# Fitting a minibinder to a fungal phosphoribosyltransferase domain

The surface this binder covers stretches from the target's N-terminal helix, past an exposed tryptophan on a strand, to a group of loops that mix acidic, basic and nonpolar side chains. The target is a phosphoribosyltransferase domain-containing protein from Spizellomycetales, and the binder is a 66-residue miniprotein. Nobody has measured binding here: every structure and outcome comes from computational prediction.

Target sequence: MAASKLAAEPAKQYYSYNQIHALIQSSIPSFKDVPDALVAISGGGLIPARILRTLLKARYKKTVPIRVIGLQLYDDDAEHIGATGVKRTQWPCADEWGDVRNVLLVDEVDDTRTTLEYAVENLRRDLGKGVSIGVFVVHNKLKEKRGTLPKEVEYIAALDVEDLWVVYPWDAVDIEEHQQKCDEQR

Starting binder: QLTRYVLSLKQQDEYRAKIKAGIYKKVDEETNPKEGYKARVYKNGDVLLLVLKRDGLDPAPYLYVQ

In silico complex, binder last:
């Protein structure tokens, strides 16, 4: 069986920009307090963090700064099949964080929790035990997780979803085709 | 006709070990930058194993039986 045909077999779920924005908007009442900073994971976390900034400003009358961290999961070539790892491709120096008391880590999806676990562990190390770390994701996949978050980490997911291939609008080359697929799934 | 099976994390690791051991042989692969994935297909008998890697996610093995 050709690899391209098998790669098409997993079920996909498409989301539009409006759907993502509405999901994040529906999550705002779950916030107990405004974070001192949003920490966006580069790539999928950027647009969700940007939307959060607007919505948190509306609720709390505070413009929350966004910092960006870059993470790359280890390449799965033949010599590393069966191993996973995370490396930092972009990370603020420890003295660049300033006087924050709580931060919110932002990504688009919690798949196996590997990147979230790594990011939280490294942030705790850099920020110290006196700083609270929360996590926000747009989608939490309802599946077994490889990573673990400490119990004190506040966790907010806008929507729990089945374990499928979630297709985000910011990954679309043709946004009209992407929208058509969203509409077909309604 | 293919039937996909949901694998536990333990089962996923076991199949990855079988690939590393050569029990499942690679029979095809594709890198698709447009769709944002790398796919490898391994075979042993009537069993196909798809290993799908998408940016920012752990590689996922899917088990198919013919």
């Amino acid at each position: 069986m050709a690899a391209s045909k098998l790669a098409a077999e997993p079920a996909k779920q498409y989301y539009s920009y409006n759907q993502i924005h509405a999901l994040i908007q529906s999550s705002i009442p779950s916030f107990k307090d405004v974070p001192d900073a949003l920490v966006a994971i580069s790539g999928g976390g950027l647009i969700p963090a940007r939307i959060l900034r607007t919505l948190l400003k509306a609720r709390y009358k505070k413009t929350v700064p966004i910092r960006v961290i870059g993470l790359q999961l280890y390449d799965d070539d033949a010599e590393h099949i069966g191993a996973t790892g995370v490396k930092r491709t972009q990370w603020p120096c420890a003295d660049e964080w300033g006087d924050v008391r709580n931060v919110l880590l932002v990504d688009e999806v919690d798949d196996t929790r590997t990147t979230l676990e790594y990011a939280v562990e490294n942030l705790r190390r850099d920020l110290g035990k006196g700083v609270s770390i929360g996590v926000f994701v747009v989608h939490n996949k309802l599946k077994e997780k490889r990573g673990t978050l400490p119990k004190e980490v506040e966790y907010i997911a806008a929507l729990d979803v089945e374990d499928l291939w979630v297709v985000y609008p910011w990954d679309a080359v043709d946004i009209e085709e992407h929208q058509q697929k969203c509409d077909e799934q309604r | 006709q293919l039937t996909r099976y949901v694998l536990s994390l333990k089962q996923q690791d076991e199949y990855r070990a079988k690939i590393k051991a050569g029990i499942y042989k690679k029979v095809d692969e594709e890198t698709n930058p447009k769709e944002g994935y790398k796919a490898r297909v391994y075979k042993n008998g009537d069993v196909l194993l798809l290993v799908l890697k998408r940016d920012g996610l752990d590689p996922a093995p899917y088990l198919y039986v013919q």

Each design mutates the incumbent, meaning the best binder so far, and is compared with it.

## Design 1: G56L

Binder G56 sits in a loop, where it just grazes target L73 and T115. The predicted effect of G56L on affinity is detrimental, so the starting binder stays.

The leucine brushes target S42, L71 and Q72 as well, but settles firmly against nothing, and binder Y64 loses contact with target E9. Glycine allows backbone shapes that other residues find costly, and this loop may need that freedom.

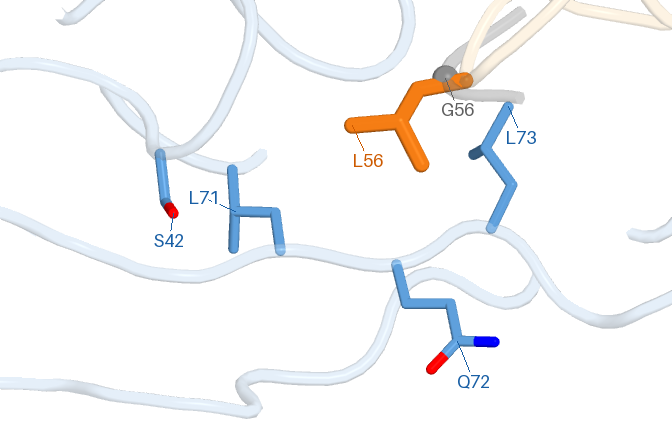
G56L beside target S42, L71, Q72 and L73, with the old side chain in gray, the new one in orange and target residues in blue. Throughout, dashed lines are the polar contacts of just the one model drawn; a bond that most other predictions lack is treated as absent in the text.

## Design 2: L50F

L50, on the binder's fourth strand, rests against L6 in the target's N-terminal helix. With L50F in place, the binder is expected to hold the target about as before, and the mutation is not kept.

The ring reaches target A7 as well as L6, and binder Q12 gains a hydrogen bond to target R146. However, binder Y62 and Y64 let go of target P10 and E9. The site appears to accept a larger hydrophobic group, with gains and losses roughly cancelling.

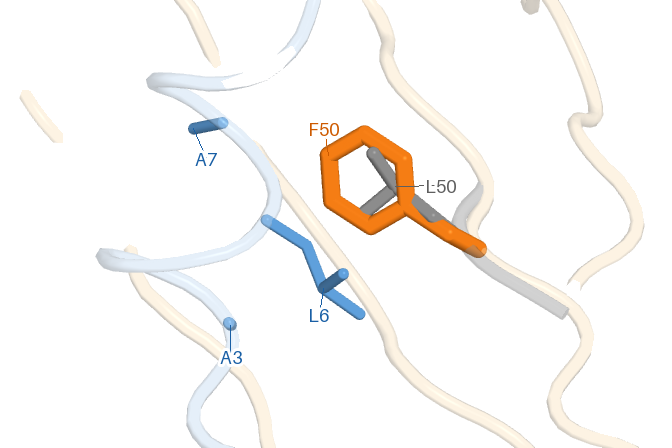
L50F with target A3, L6 and A7.

## Design 3: R16W

R16, in the binder's helix, lies against target I81 and G82, close to the like charge of target R146. The binder bearing R16W is predicted to stick better than the incumbent, and takes its place.

Tryptophan keeps both loop contacts, and binder L50 picks up target P10. The likely benefit is twofold: a repulsion between arginines disappears, and a broad ring suits the nonpolar surface of an isoleucine and a glycine.

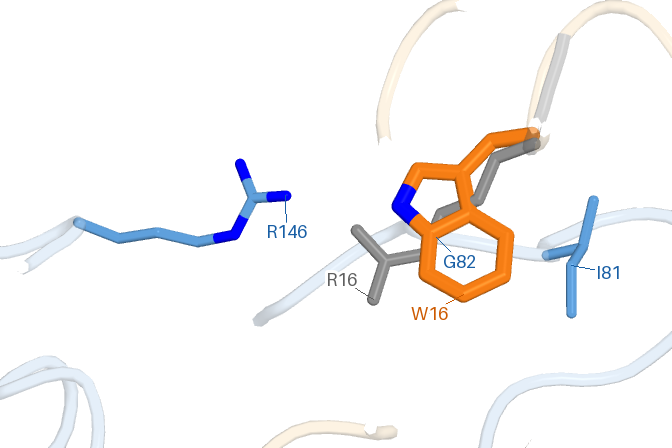
R16W with target I81, G82 and R146.

## Design 4: P59I

Binder P59 is a loop residue that leans on target D76. The modelled grip of the P59I variant loosens sharply, and the proline stays.

The prediction finds no reliable placement for this binder, leaving no new contacts to read. Proline restricts the backbone, so it may hold the loop in a shape that presents its neighbours to the target.

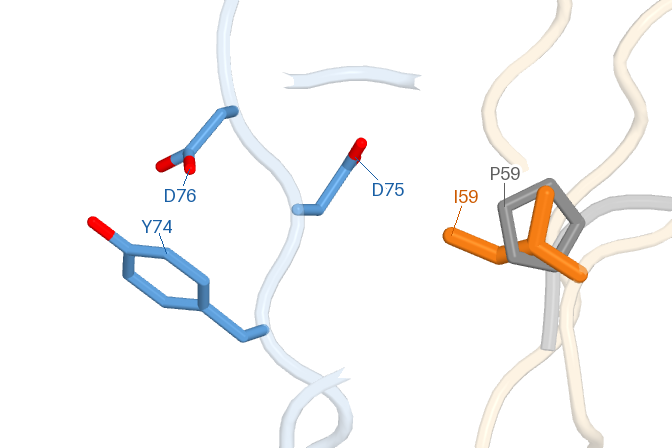
P59I with target Y74, D75 and D76.

## Design 5: D13V

D13, on the binder's helix, forms a salt bridge with target R146. The computed effect of D13V on affinity is strongly detrimental, and it is discarded.

The complex no longer takes a dependable shape. Valine cannot pair with arginine and is also a poor helix former, so either the missing charge or a less stable helix could be responsible.

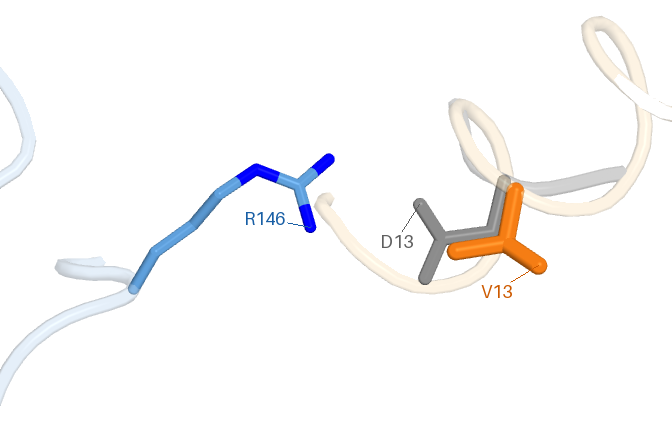
D13V, laid onto the earlier design's pose, with target R146.

## Design 6: L50K

In the incumbent, binder L50 touches both L6 and P10 of the target. Once it becomes lysine, the binder is predicted to bind far more loosely, so the leucine remains.

No convincing docking emerges. Since phenylalanine was tolerated here, the trouble is probably less about size than about pushing a charge against a greasy patch.

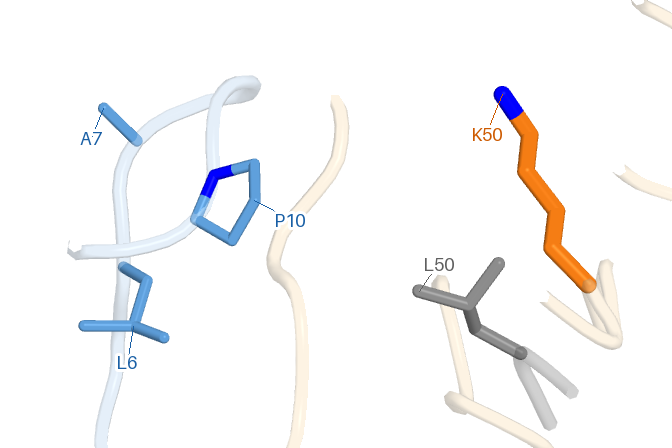
L50K with target L6, A7 and P10.

## Design 7: E35V, L48F and K53E

Binder E35, in a loop, makes a salt bridge with target K12. On the fourth strand, L48 contacts target L6, while K53 lightly brushes target Y74 and D75. The binder bearing all three mutations is expected to stick much worse than the incumbent, and none is kept.

Its position on the target is uncertain. E35V removes a charge pair, K53E puts an acid near an acidic loop, and L48F adds bulk beside the target's helix. Any of these could contribute.

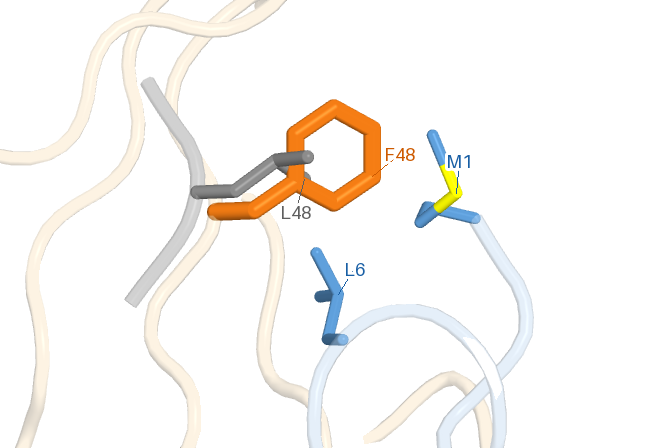
L48F with target M1 and L6.

## Design 8: L9I, Y37L and R54Q

L9, in the binder's helix, nestles against target E144 and R146, with a backbone hydrogen bond to E144. Strand residue Y37 covers target A7 and W165. Loop residue R54 lies on target W165 and hydrogen-bonds to the V166 backbone, though it sits near the positive K141. The predicted grip of this triple mutant loosens greatly, and the incumbent stands.

I9 preserves the leucine's contacts. L37 and Q54 still touch W165, but the first loses A7 and the second loses the V166 bond. Binder L52 shifts from W165 to A7, E35 moves onto W165, and binder contacts from I19 to target I81 and from L50 to target P10 vanish. Disturbed packing around W165 is a plausible cause, though no mutation is tested alone.

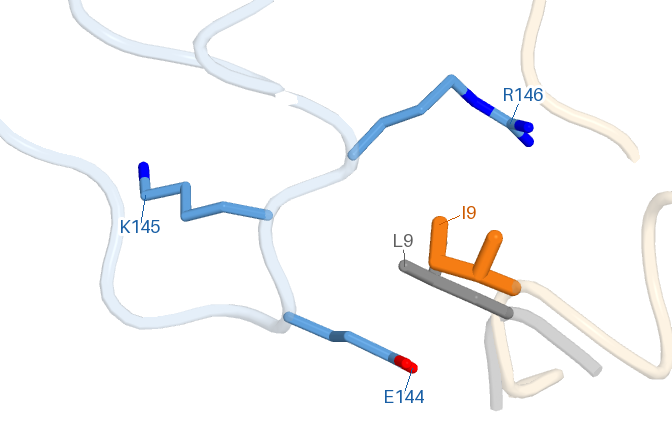
L9I with target E144, K145 and R146.

## Design 9: L9I, L52D and L57S

Besides binder L9, by target E144 and R146, this design changes strand residue L52, which touches target W165, and loop residue L57, which touches target D111. The expected effect on affinity is severely detrimental, so all three leucines stay.

There is no trustworthy complex to inspect. An aspartate seems a poor partner for a tryptophan face, and serine offers little packing surface, but their effects cannot be separated from that of L9I.

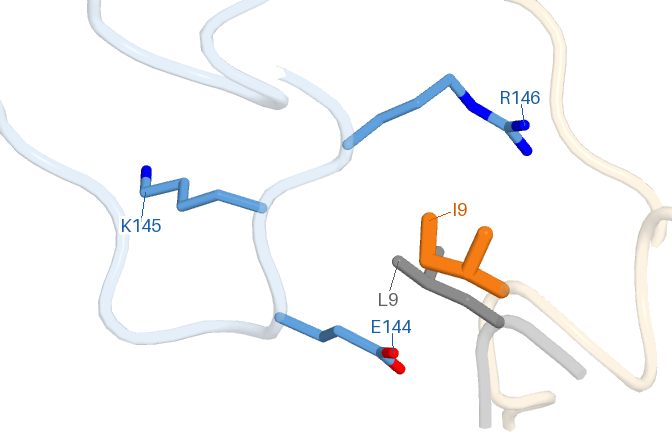
L9I, from this combination, with target E144, K145 and R146.

## Design 10: D13E, W16R and R54K

Binder D13 pairs with target R146, W16 covers target I81 and G82, and R54 engages target W165 and V166. With these three replaced, the binder is computed to hold on far more loosely, and the set is dropped.

The model cannot settle on a binding mode. W16R undoes an earlier gain, yet the starting binder docked with that arginine, so the other mutations probably contribute. Both preserve charge while changing reach and hydrogen-bond geometry.

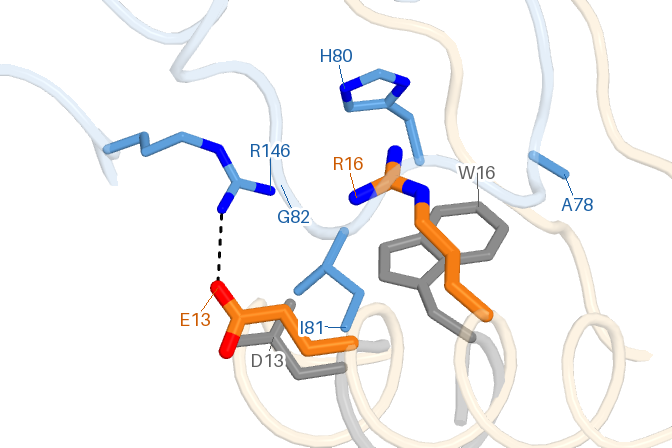
W16R and D13E with target A78, H80, I81, G82 and R146.

## Design 11: D28E

D28, on the binder's second strand, touches target A3 and hydrogen-bonds to its backbone. The binder bearing D28E is predicted to stick about as well as the incumbent, which keeps its place.

The longer side chain trades the hydrogen bond for contact with target A2, while still touching A3. Elsewhere, a few contacts around target I81 reshuffle and binder L50 leaves target P10. This end of the interface seems able to absorb a small change.

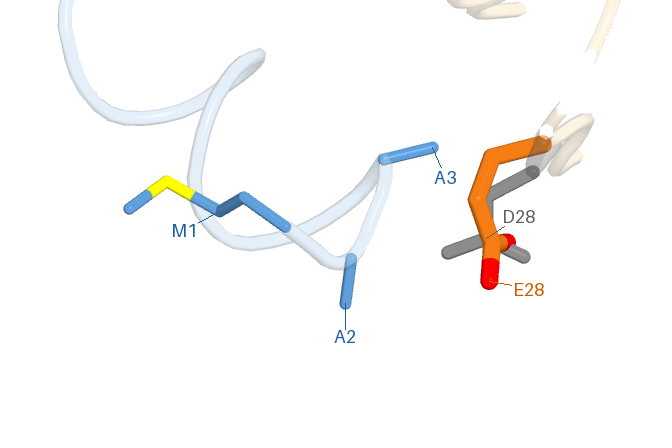
D28E with target M1, A2 and A3.

## Design 12: Q12M

Q12, in the binder's helix, hydrogen-bonds to target R146 in the incumbent. The modelled grip of the Q12M variant loosens, and the glutamine is retained.

Methionine only skims R146, and a new contact between binder K53 and target D75 evidently does not compensate. The two side chains are similar in size, which suggests that the amide's hydrogen bond is what counts.

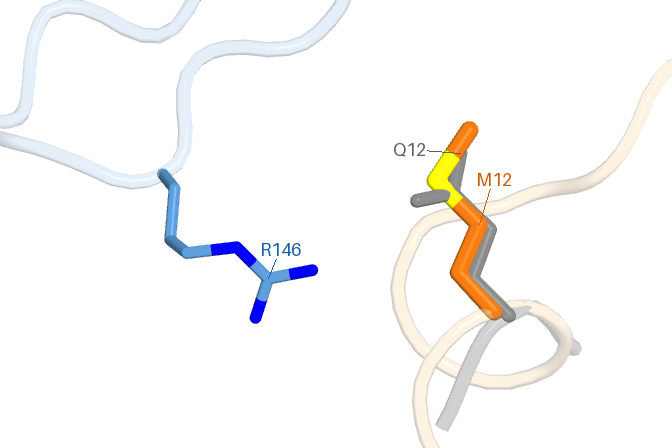
Q12M with target R146.

## Design 13: S8R, L9F and P61W

Binder S8, in the loop before the helix, hardly reaches target E144. L9 sits against target E144 and R146, and P61, on the fifth strand, has no consistent partner. The predicted effect on affinity is beneficial, and this becomes the incumbent, with W16 carried along.

R8 now rests on E144. F9 keeps the backbone hydrogen bond and spreads across target T112, E144, K145 and R146, while W61 reaches target I81. Binder D58 takes over from D13 as the salt-bridge partner of R146. Binder R4 bonds to the target E9 backbone and K53 meets target D75, while L2 and I19 lose target M1 and I81. Larger side chains probably fill unused space, but the credit belongs to the trio.

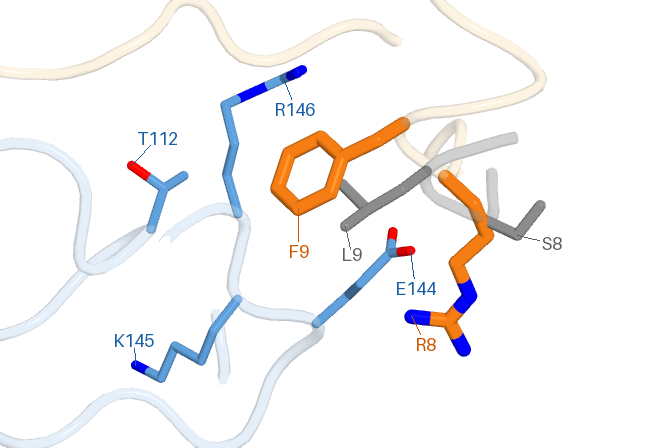
L9F and S8R with target T112, E144, K145 and R146.

## Design 14: F9L, Y42F and L57N

Binder F9 spans target T112 and E144 through R146, strand residue Y42 grazes target I81, and L57 contacts target D111. With these mutations, the binder is expected to bind more loosely, so they are left behind.

The binder shifts on the target. L9 misses T112, F42 has no lasting contact, and N57 leaves D111 to hydrogen-bond with target K141 and the V166 backbone. Binder D13 regains its salt bridge, but R8, W16 and K53 lose target E144, I81 and D75 respectively. The added polar bonds apparently fail to repay the lost packing.

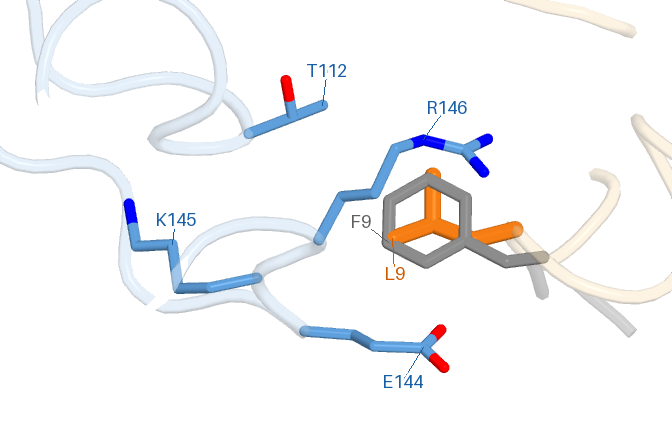
F9L with target T112, E144, K145 and R146.

## Design 15: L50Y, G56Y and L57K

Binder L50 touches target L6, G56 now makes a backbone hydrogen bond to target D76, and L57 lies against target D111. The binder bearing these mutations is predicted to stick far worse than the incumbent, and is set aside.

No credible arrangement is found. G56Y again puts bulk where leucine fared poorly, making it a suspect, although the other two mutations may share the blame.

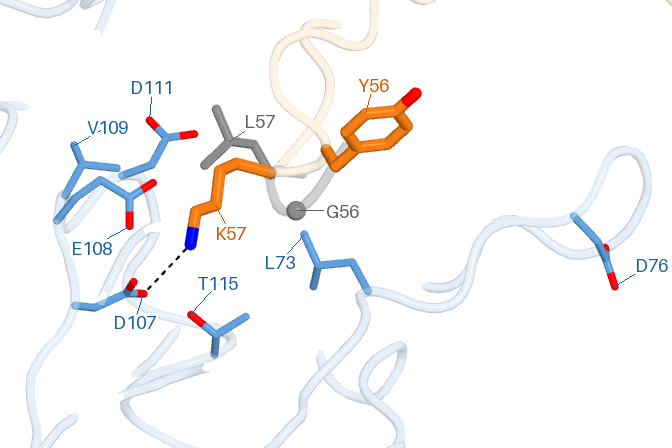
L57K and G56Y with target L73, D76, D107, E108, V109, D111 and T115.

## The resulting binder

Design 13 is the overall best, carrying S8R, L9F, R16W and P61W. It is predicted to bind far better than the start, with a confidently modelled interface.

Final binder: QLTRYVLRFKQQDEYWAKIKAGIYKKVDEETNPKEGYKARVYKNGDVLLLVLKRDGLDPAWYLYVQ

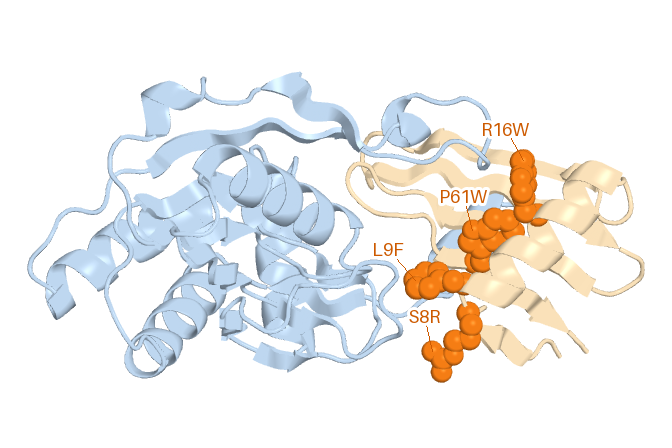
The final complex, with the target in pale blue, the binder in pale orange and side chains that differ from the start as orange spheres.

## What this target wants

The predictions favor aromatic cover for the target's loops: binder W16 on I81 and G82 and, as part of a combination, F9 beside E144 through R146 and W61 on I81. Target R146 suits polar or acidic partners, such as binder Q12 and D13 or D58, better than an arginine at position 16.

They also favor a hydrophobic residue at binder position 50, against target L6, and keeping binder Y37, L52 and R54 around target W165, though the evidence for those three comes from combined mutations. In the final model, binder E35, K38 and K53 supply complementary charges for target K12, E79 and the D75/D76 pair.

The changes they disfavor are a charge at binder position 50, nonpolar replacements for Q12 or D13, bulk at G56 and the loss of P59.